Designing an antibody Fv against a DUF4936 domain

How can an antibody grip a surface that mixes charged helices with proline- and glycine-containing loops? Charges need partners to repay the loss of water, while loops offer mostly shallow ridges and exposed backbone. That is the problem posed by this site on a DUF4936 domain-containing protein from Burkholderiales. All structures and effects described here come from computational prediction, and real binding may differ.

Target: MAVARELFIYYRAKTADATALQSEVMAHQTRLRNRFPGLQARLLRRPEPADGWHTWMETYALPGHPDGVTEALEQSIEQSAAEALAPLGCTARHVEVFVPCAC

Starting Fv: VH: EVQLQQSGPGLVKPSQTLSLTCAISGDSVSSRNSLWNWIRQSPSRGLEWLGRTFYNGRWNNDYAVSVKSRITINPDTSKNQFSLQLNSVTPEDTAVYYCARAYYDIELAPSPHGLDVWGQGTMVTVSS VL: QAVVTQPASVSGSPGQSITISCTGTSSDVGGLDYVSWYQQHPGKAPKLIIYEDSKRASGISYRFSGSKSGNTASLTISGLQAEDEANYYCSSIDDGNSFGGGTKVTVL

Computed backbone of the complex, before any changes:
């Protein structure tokens, strides 16, 4: 059974930067979808900030591909994020890999 | 050698559906390394990418925002071709329509290659 | 919003080098995204000459070179020849391969 990797990437940013961060991540994810056909990308956050910080989550999946988001694709996603988010004061990105459970 | 041959009517009345077909030889419409695109060209708009269809284990479509509400691109694996349908056309949809292939290395070359194979073009006039 | 801008025309004499620019808007974050260049002679389909900013397509003369710096991509044609007289289009993969307005190259 093929192991389809999905990425869940979380970090924090100041609430004051929320509008700019959302704009930059949405643009970065649009470029990724154009560059990597079939890539699904989402941006989420926790509903409430903590101590002036939002917790953000980016998710990435490549449905239909037997390996999903490969390590090479992961590296490309992180390089694009580094370029897009460099001017923002985000905390370190925590990259977590999950696979679908068999039903 | 990959070749693309277009067919379809050159005259369409306003409010009707423009329908074109692109037949593929030398490659498969279901190839995991190929993206199948439609582009149009007019004096007023220049070259305009309309959308693509492709197979990567499942069928996918991407459409340009400007036409997303009116466009459908479908593969036909039995005939090894793909089609363009553009609903509710107006004279502003008058253009030369092209189908084109882009190569995509799923092992993550940095991006799809450019549109490396083009059909011959089909002049479509939308006129009352 | 990834609109690219090209000059309407560029001219040069045989044997000279010319450069065609392709500039994204000032609101493009991260600059242009993977640029391709196409040559189109009258009555014919466009032909890919450069992809991924600087890679020549199969069968394309070394006289054609591409580069990118920040928000500007450039196509350079060295050793200009009569058959290079054509329209040239850049494209970016932002918003699904948007195209520039085209540049007519005239060989004097």
């Amino acid at each position: 059974m093929a192991v389809a990797r999905e990425l869940f990437i979380y970090y924090r940013a100041k609430t004051a930067d929320a509008t700019a961060l959302q704009s930059e991540v949405m643009a970065h994810q649009t470029r990724l979808r154009n560059r990597f056909p079939g890539l699904q990308a989402r941006l989420l956050r926790r509903p409430e900030p903590a101590d002036g910080w939002h917790t953000w989550m980016e998710t990435y999946a490549l449905p239909g591909h037997p390996d999903g988001v490969t390590e090479a694709l992961e590296q490309s996603i992180e390089q694009s994020a580094a370029e897009a988010l460099a001017p923002l004061g985000c905390t370190a990105r925590h990259v977590e890999v999950f696979v679908p459970c068999a039903c | 050698e990959v070749q693309l041959q277009q067919s379809g009517p050159g005259l369409v009345k306003p409010s009707q559906t423009l329908s074109l077909t692109c037949a593929i030889s030398g490659d498969s419409v279901s190839s995991r390394n190929s993206l199948w695109n439609w582009i149009r060209q007019s004096p007023s708009r220049g070259l305009e990418w309309l959308g693509r269809t492709f197979y990567n284990g499942r069928w996918n479509n991407d459409y340009a925002v400007s036409v997303k509400s009116r466009i459908t691109i479908n593969p036909d694996t039995s005939k090894n071709q793909f089609s363009l349908q553009l609903n509710s056309v107006t004279p502003e949809d008058t253009a030369v329509y092209y189908c084109a292939r882009a190569y995509y290395d799923i092992e993550l070359a940095p991006s799809p290659h450019g549109l490396d194979v083009w059909g011959q073009g089909t002049m479509v006039t939308v006129s009352s | 919003q990834a609109v690219v801008t090209q000059p309407a025309s560029v001219s040069g004499s045989p044997g000279q080098s010319i450069t065609i620019s392709c500039t994204g808007t000032s609101s493009d974050v991260g600059g242009l995204d993977y640029v391709s260049w196409y040559q189109q002679h009258p009555g014919k389909a466009p032909k890919l000459i450069i992809y991924e900013d600087s890679k020549r397509a199969s069968g394309i003369s070394y006289r054609f070179s591409g580069s990118k710096s920040g928000n500007t991509a450039s196509l350079t044609i060295s050793g200009l020849q009569a058959e290079d007289e054509a329209n040239y289009y850049c494209s970016s993969i932002d918003d699904g391969n948007s195209f520039g307005g085209g540049t007519k190259v005239t060989v004097l």

Numbering is sequential along each chain. Binder residues are marked VH or VL, and unmarked residues belong to the target. Each design is made from the best so far, the incumbent, and compared with it.

1. In the model, does VH G57R tighten or loosen the complex? It loosens it. VH Gly57, in CDR-H2, only grazes Gly64, and with arginine there no reliable pose emerges. A long, charged side chain may be hard to fit beside this target loop.

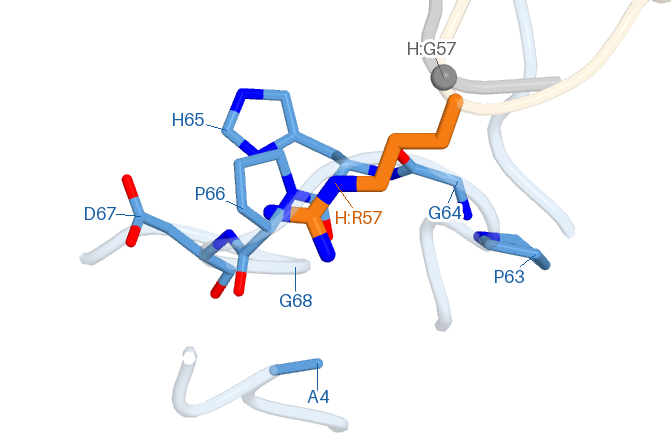
VH G57R near target Pro63 to Asp67, with the old side chain gray, the new one orange and target residues blue. The close-ups each come from a single predicted structure, whose polar contacts are dashed; the description keeps to bonds found in a majority of the models.

2. Is VH L35R predicted to be a stronger binder than the incumbent, or a weaker one? A weaker one. VH Leu35, in CDR-H1, rests against Pro37, whereas the variant has no convincing placement. Proline's nonpolar ring probably offers little to a charge.

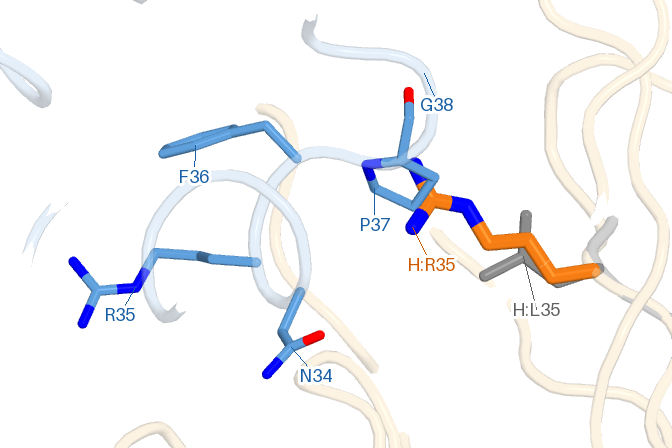
VH L35R with target Asn34 to Gly38.

3. Compare VH L35R/F54L with the incumbent: which is predicted to bind more tightly? The incumbent. Its VH Leu35 and VH Phe54 both meet Pro37, and the CDR-H2 phenylalanine also covers Gly38. The variant's pose is uncertain. VH L35R already does harm alone, so the effect of VH F54L is unknown.

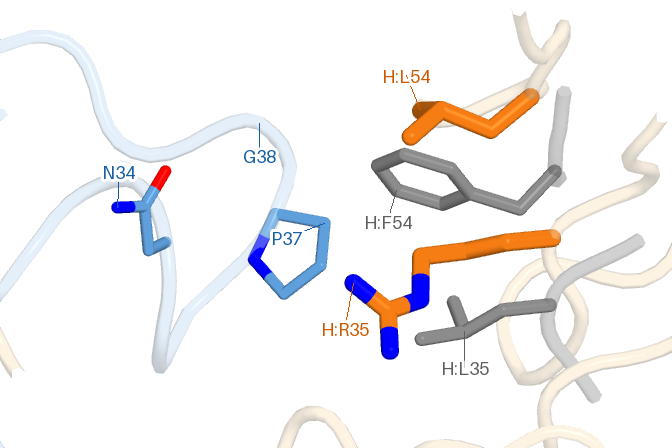
VH L35R/F54L with target Asn34, Pro37 and Gly38.

4. Does VH N56I/G57N tighten or loosen the modelled complex? It tightens it greatly and becomes the incumbent. In CDR-H2, VH Asn56 skims both target loops, while isoleucine brushes just Pro37 and Gly64. VH Asn57 lies against Pro63, replacing glycine's faint contact with Gly64. The pose shifts, and VH Arg32, VH Arg52 and VH Tyr104 gain hydrogen bonds to the target backbone, while VL Ile93 loses its bond to Asn34. The new fit may explain the gain, but neither swap can be credited alone.

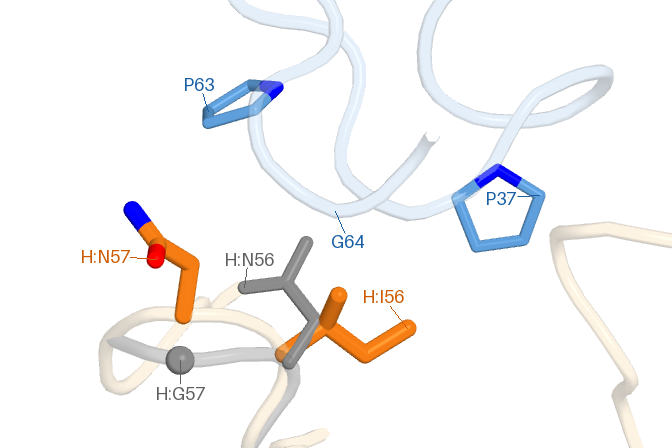
VH N56I/G57N with target Pro37, Pro63 and Gly64.

5. Which better describes VH P110V in the prediction, stronger or weaker? Stronger, and it is carried forward. In CDR-H3, proline grazes Arg35 and Phe36 and valine only Phe36, so direct contact explains little. Removing proline's constraint may let the loop resettle: the pose moves, VH Arg32 hydrogen-bonds to His65, and VH Asn57 meets His65 and Pro66.

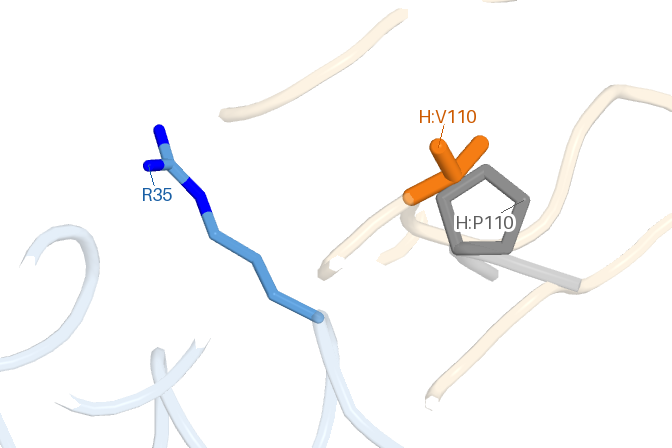
VH P110V with target Arg35.

6. Which is expected to bind more tightly, the incumbent or VH R58G with VL D94Y? The incumbent, by a wide margin. VH Arg58 lies against Pro63, and glycine keeps no steady contact. In CDR-L3, VL Asp94 skims Arg31 and Asn34, while tyrosine skims Thr30 and Asn34. Lost packing on Pro63 is a plausible cause, though the swaps are not separated.

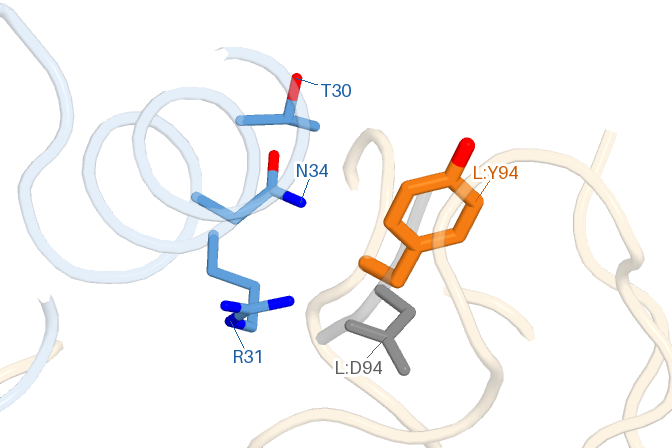
VL D94Y with target Thr30, Arg31 and Asn34.

7. In the model, does VL G30D tighten or loosen the complex? Neither; it is about the same, and the incumbent stays. The CDR-L1 glycine makes a backbone hydrogen bond to Arg31. Aspartate lacks that bond and sits near Glu24, a like charge. Both changes look unfavorable, so the contacts do not explain the tolerance.

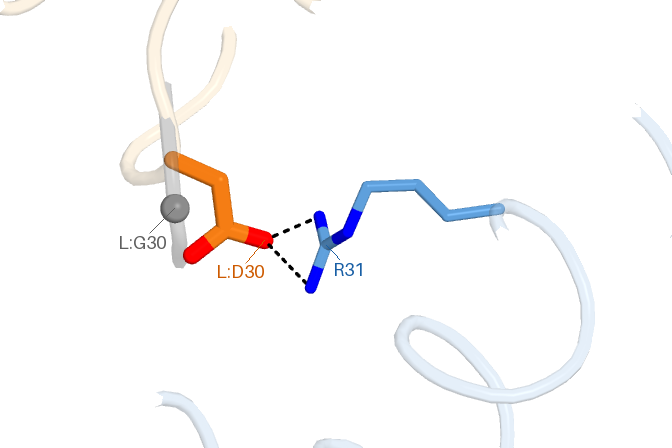
VL G30D with target Arg31.

8. Is VH Y104R a stronger or a weaker predicted binder? A far weaker one, with no dependable pose. VH Tyr104, in CDR-H3, covers Phe36 and Pro37 and hydrogen-bonds to the Pro37 backbone. Arginine can donate hydrogen bonds too, but probably cannot match the ring's fit.

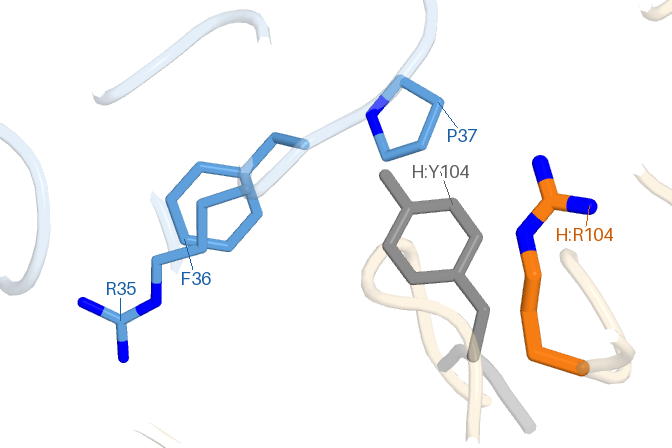
VH Y104R with target Arg35, Phe36 and Pro37.

9. Compare VL G30V/D33L with the incumbent: which binds more tightly in the model? The incumbent. VL Asp33, in CDR-L1, forms salt bridges with Arg31 and Arg35, whereas leucine merely leans on Arg35. Valine gives up glycine's bond to Arg31 and brushes Gln79 and Glu83 in a shifted pose. The lost charge pairing is the likelier cause, since VL position 30 tolerates another swap.

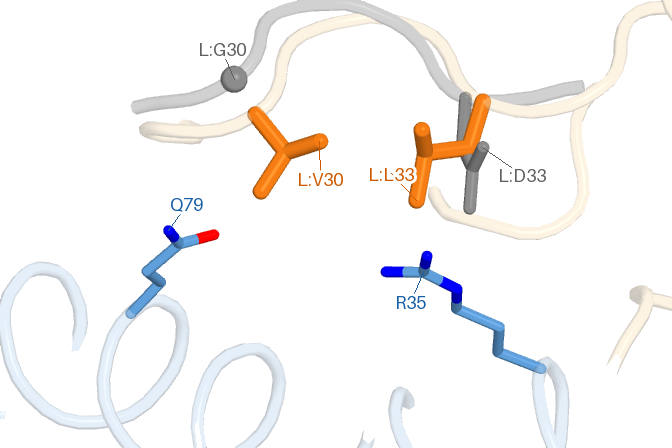
VL G30V/D33L with target Arg35 and Gln79.

10. Does VH I106W with VL D33E tighten or loosen the predicted complex? It loosens it greatly. VH Ile106, in CDR-H3, nestles among Phe36, Leu62 and Leu73. Tryptophan instead lies along Leu62, Gly64 and His65, with a backbone hydrogen bond to His65. Glutamate keeps the charge but loses both salt bridges as the pose shifts. Either larger side chain could be responsible.

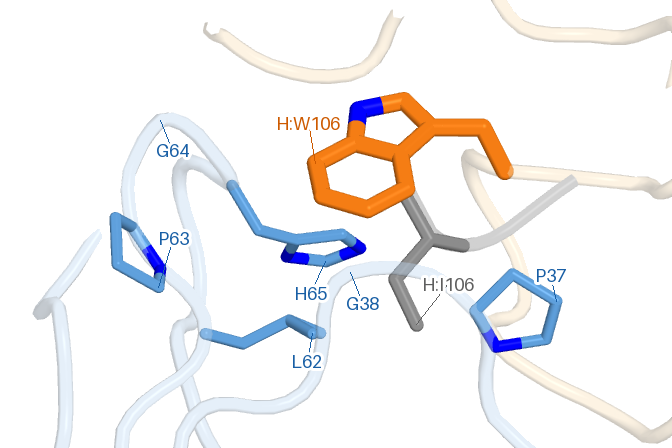
VH I106W with target Pro37, Gly38 and Leu62 to His65.

11. Is VH S111T expected to be stronger or weaker than the incumbent? Weaker. The CDR-H3 serine touches Arg35 and hydrogen-bonds to its backbone. Threonine keeps the touch but loses the bond, and the pose moves. Its extra methyl group may turn the hydroxyl out of line.

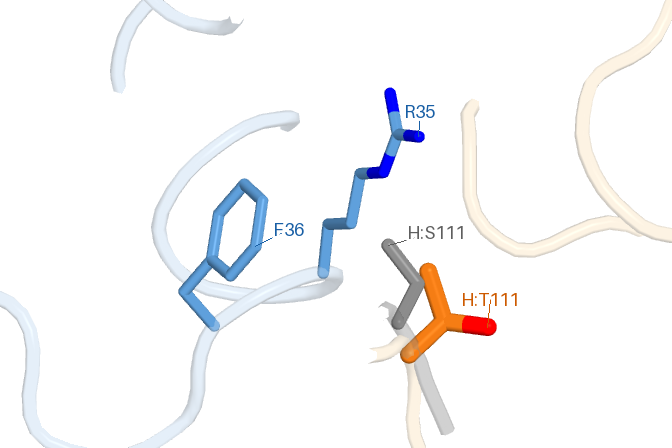
VH S111T with target Arg35 and Phe36.

12. Between VH Y104W/A109I and the incumbent, which is the tighter predicted binder? The incumbent, by far. Its VH Tyr104 covers Phe36 and Pro37, and VH Ala109 tucks against Phe36, Ala72 and Leu73. The variant cannot be placed reliably. Both swaps add bulk to CDR-H3, which suggests crowding without showing where.

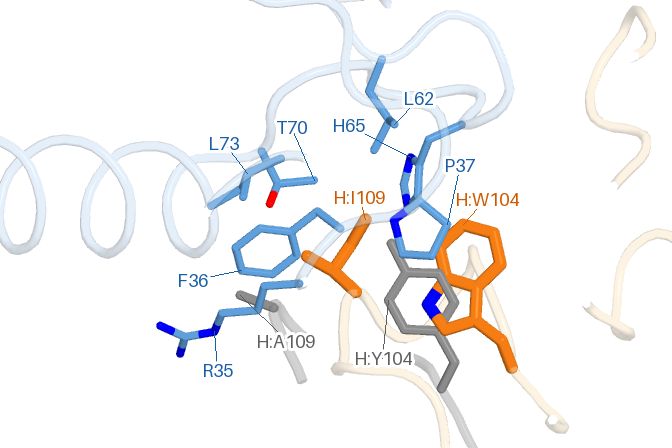
VH Y104W/A109I with target Phe36, Pro37, Leu62 and Leu73.

13. In the model, does VL D95R tighten or loosen the complex? Neither appreciably, so the incumbent remains. The CDR-L3 aspartate only grazes Asn34, and arginine finds no lasting partner. Tolerance of a reversed charge suggests that this position is peripheral.

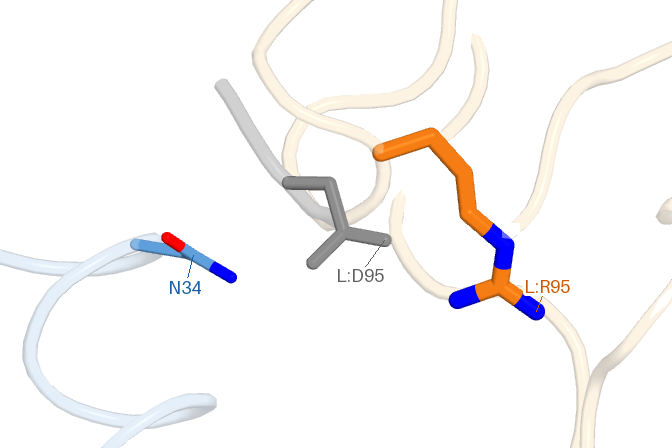
VL D95R with target Asn34.

14. Which better describes VL D33A, a stronger predicted binder or a weaker one? A weaker one. Alanine loses the salt bridges to Arg31 and Arg35, only just reaching Arg35, and the pose shifts. This single swap supports the inference that aspartate's pairing with the two arginines matters.

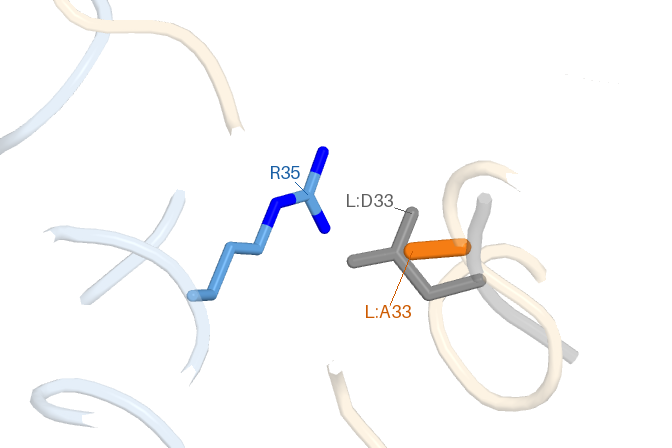
VL D33A with target Arg35.

15. Compare VH I106N with the incumbent: which is modelled to bind more tightly? The incumbent, by a large margin. Asparagine leaves isoleucine's place among Phe36, Leu62 and Leu73 and merely skims Gly64 and His65 in an altered pose. A polar amide probably suits that hydrophobic patch poorly.

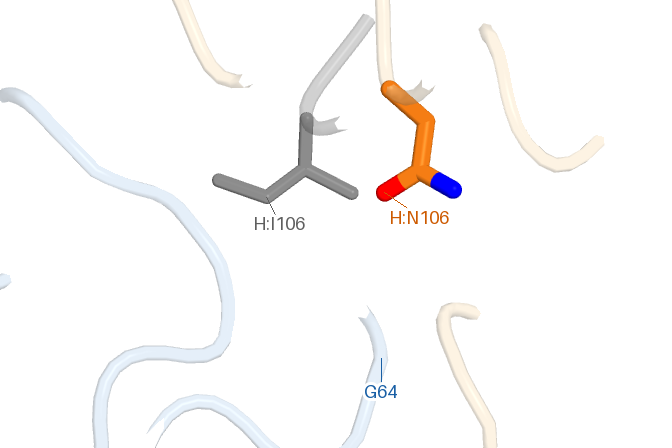
VH I106N with target Gly64.

16. Does VH I106P tighten or loosen the computed complex? It tightens it and becomes the incumbent. Proline gives up Phe36 and Leu73 but keeps Leu62 and adds His65. VH Glu107 gains a hydrogen bond to the Asp67 backbone, and VH Arg32 trades its His65 bond for packing on His65 and Pro66. Unlike asparagine or tryptophan, proline is both compact and nonpolar, and it may also steady CDR-H3.

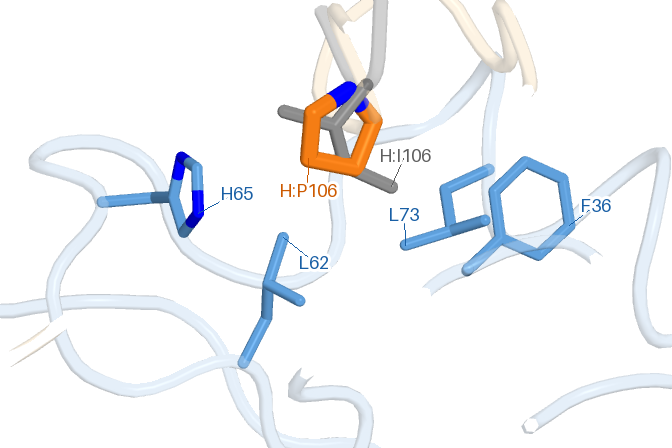
VH I106P with target Phe36, Leu62, His65 and Leu73.

17. Is VH N57G predicted to be stronger or weaker than the incumbent? Stronger, and this return to the starting residue is kept. Asparagine rests on Pro63, while glycine only brushes Gly64 and His65. Although some contacts with His65 and Asp67 go, VH Arg52 regains Pro37, VH Phe54 regains Gly38, and VH Ile56 reaches Leu62. Removing the side chain may let CDR-H2 settle closer.

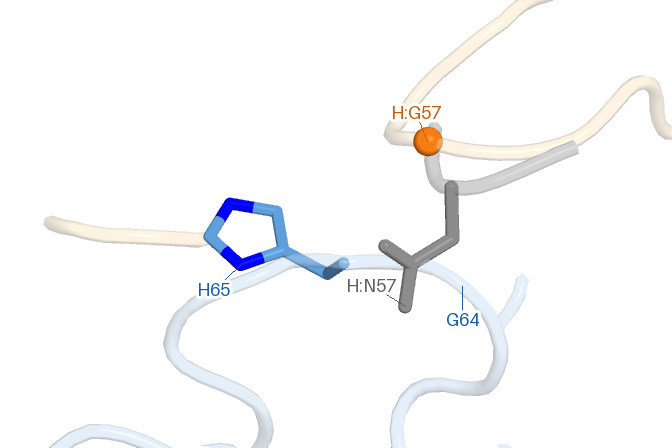
VH N57G with target Gly64 and His65.

18. Which is expected to bind more tightly, VH P112R or the incumbent? The incumbent, by far. VH Pro112, in CDR-H3, sits against Pro37, whereas arginine holds no steady contact. The pose shifts, parting VH Tyr104 from Phe36 and VH Ile56 from Leu62. The proline probably supplies both a nonpolar face and loop shape.

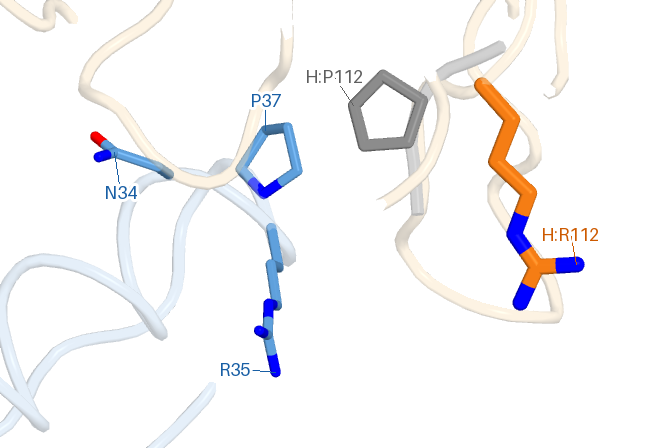
VH P112R with target Asn34, Arg35 and Pro37.

The best design overall is design 17, which carries VH N56I/I106P/P110V. It is predicted to bind far better than the starting Fv, with a confidently modelled interface.

Final Fv: VH: EVQLQQSGPGLVKPSQTLSLTCAISGDSVSSRNSLWNWIRQSPSRGLEWLGRTFYIGRWNNDYAVSVKSRITINPDTSKNQFSLQLNSVTPEDTAVYYCARAYYDPELAVSPHGLDVWGQGTMVTVSS VL: QAVVTQPASVSGSPGQSITISCTGTSSDVGGLDYVSWYQQHPGKAPKLIIYEDSKRASGISYRFSGSKSGNTASLTISGLQAEDEANYYCSSIDDGNSFGGGTKVTVL

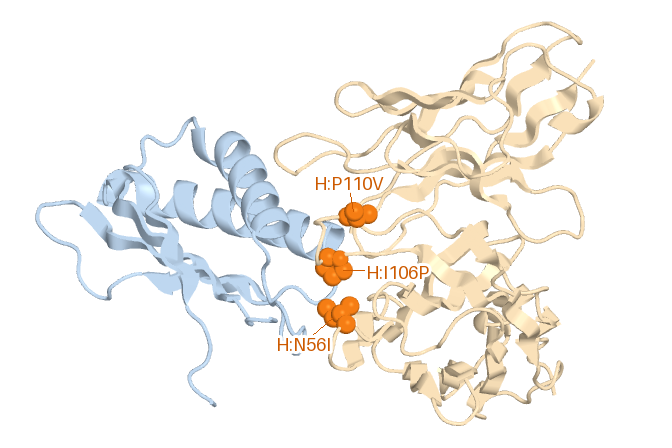
The final complex, with the target pale blue, the binder pale orange and side chains that differ from the start as orange spheres.

What does this target want from a binder? Around Phe36, Pro37 and Gly38, the predictions favor rings: VH Tyr104, with its hydrogen bond to the target backbone, VH Pro112 and VH Phe54. Toward Leu62 and Leu73 they favor modestly sized nonpolar residues, with proline best of those tried at VH 106 and VH Ile56 and VH Ala109 nearby. Glycine is preferred at VH 57, beside the VH Arg58 that lies on Pro63, and valine beats proline at VH 110. At the helix, they favor VL Asp33 pairing with Arg31 and Arg35, and VH Ser111 bonding to the Arg35 backbone.

The predictions argue against arginine at VH 35, 57, 104 or 112, a polar amide at VH 106, removing the charge of VL Asp33, and added bulk at the close contacts of CDR-H3. VL 30 and VL 95 each tolerate a change of charge, with no predicted gain.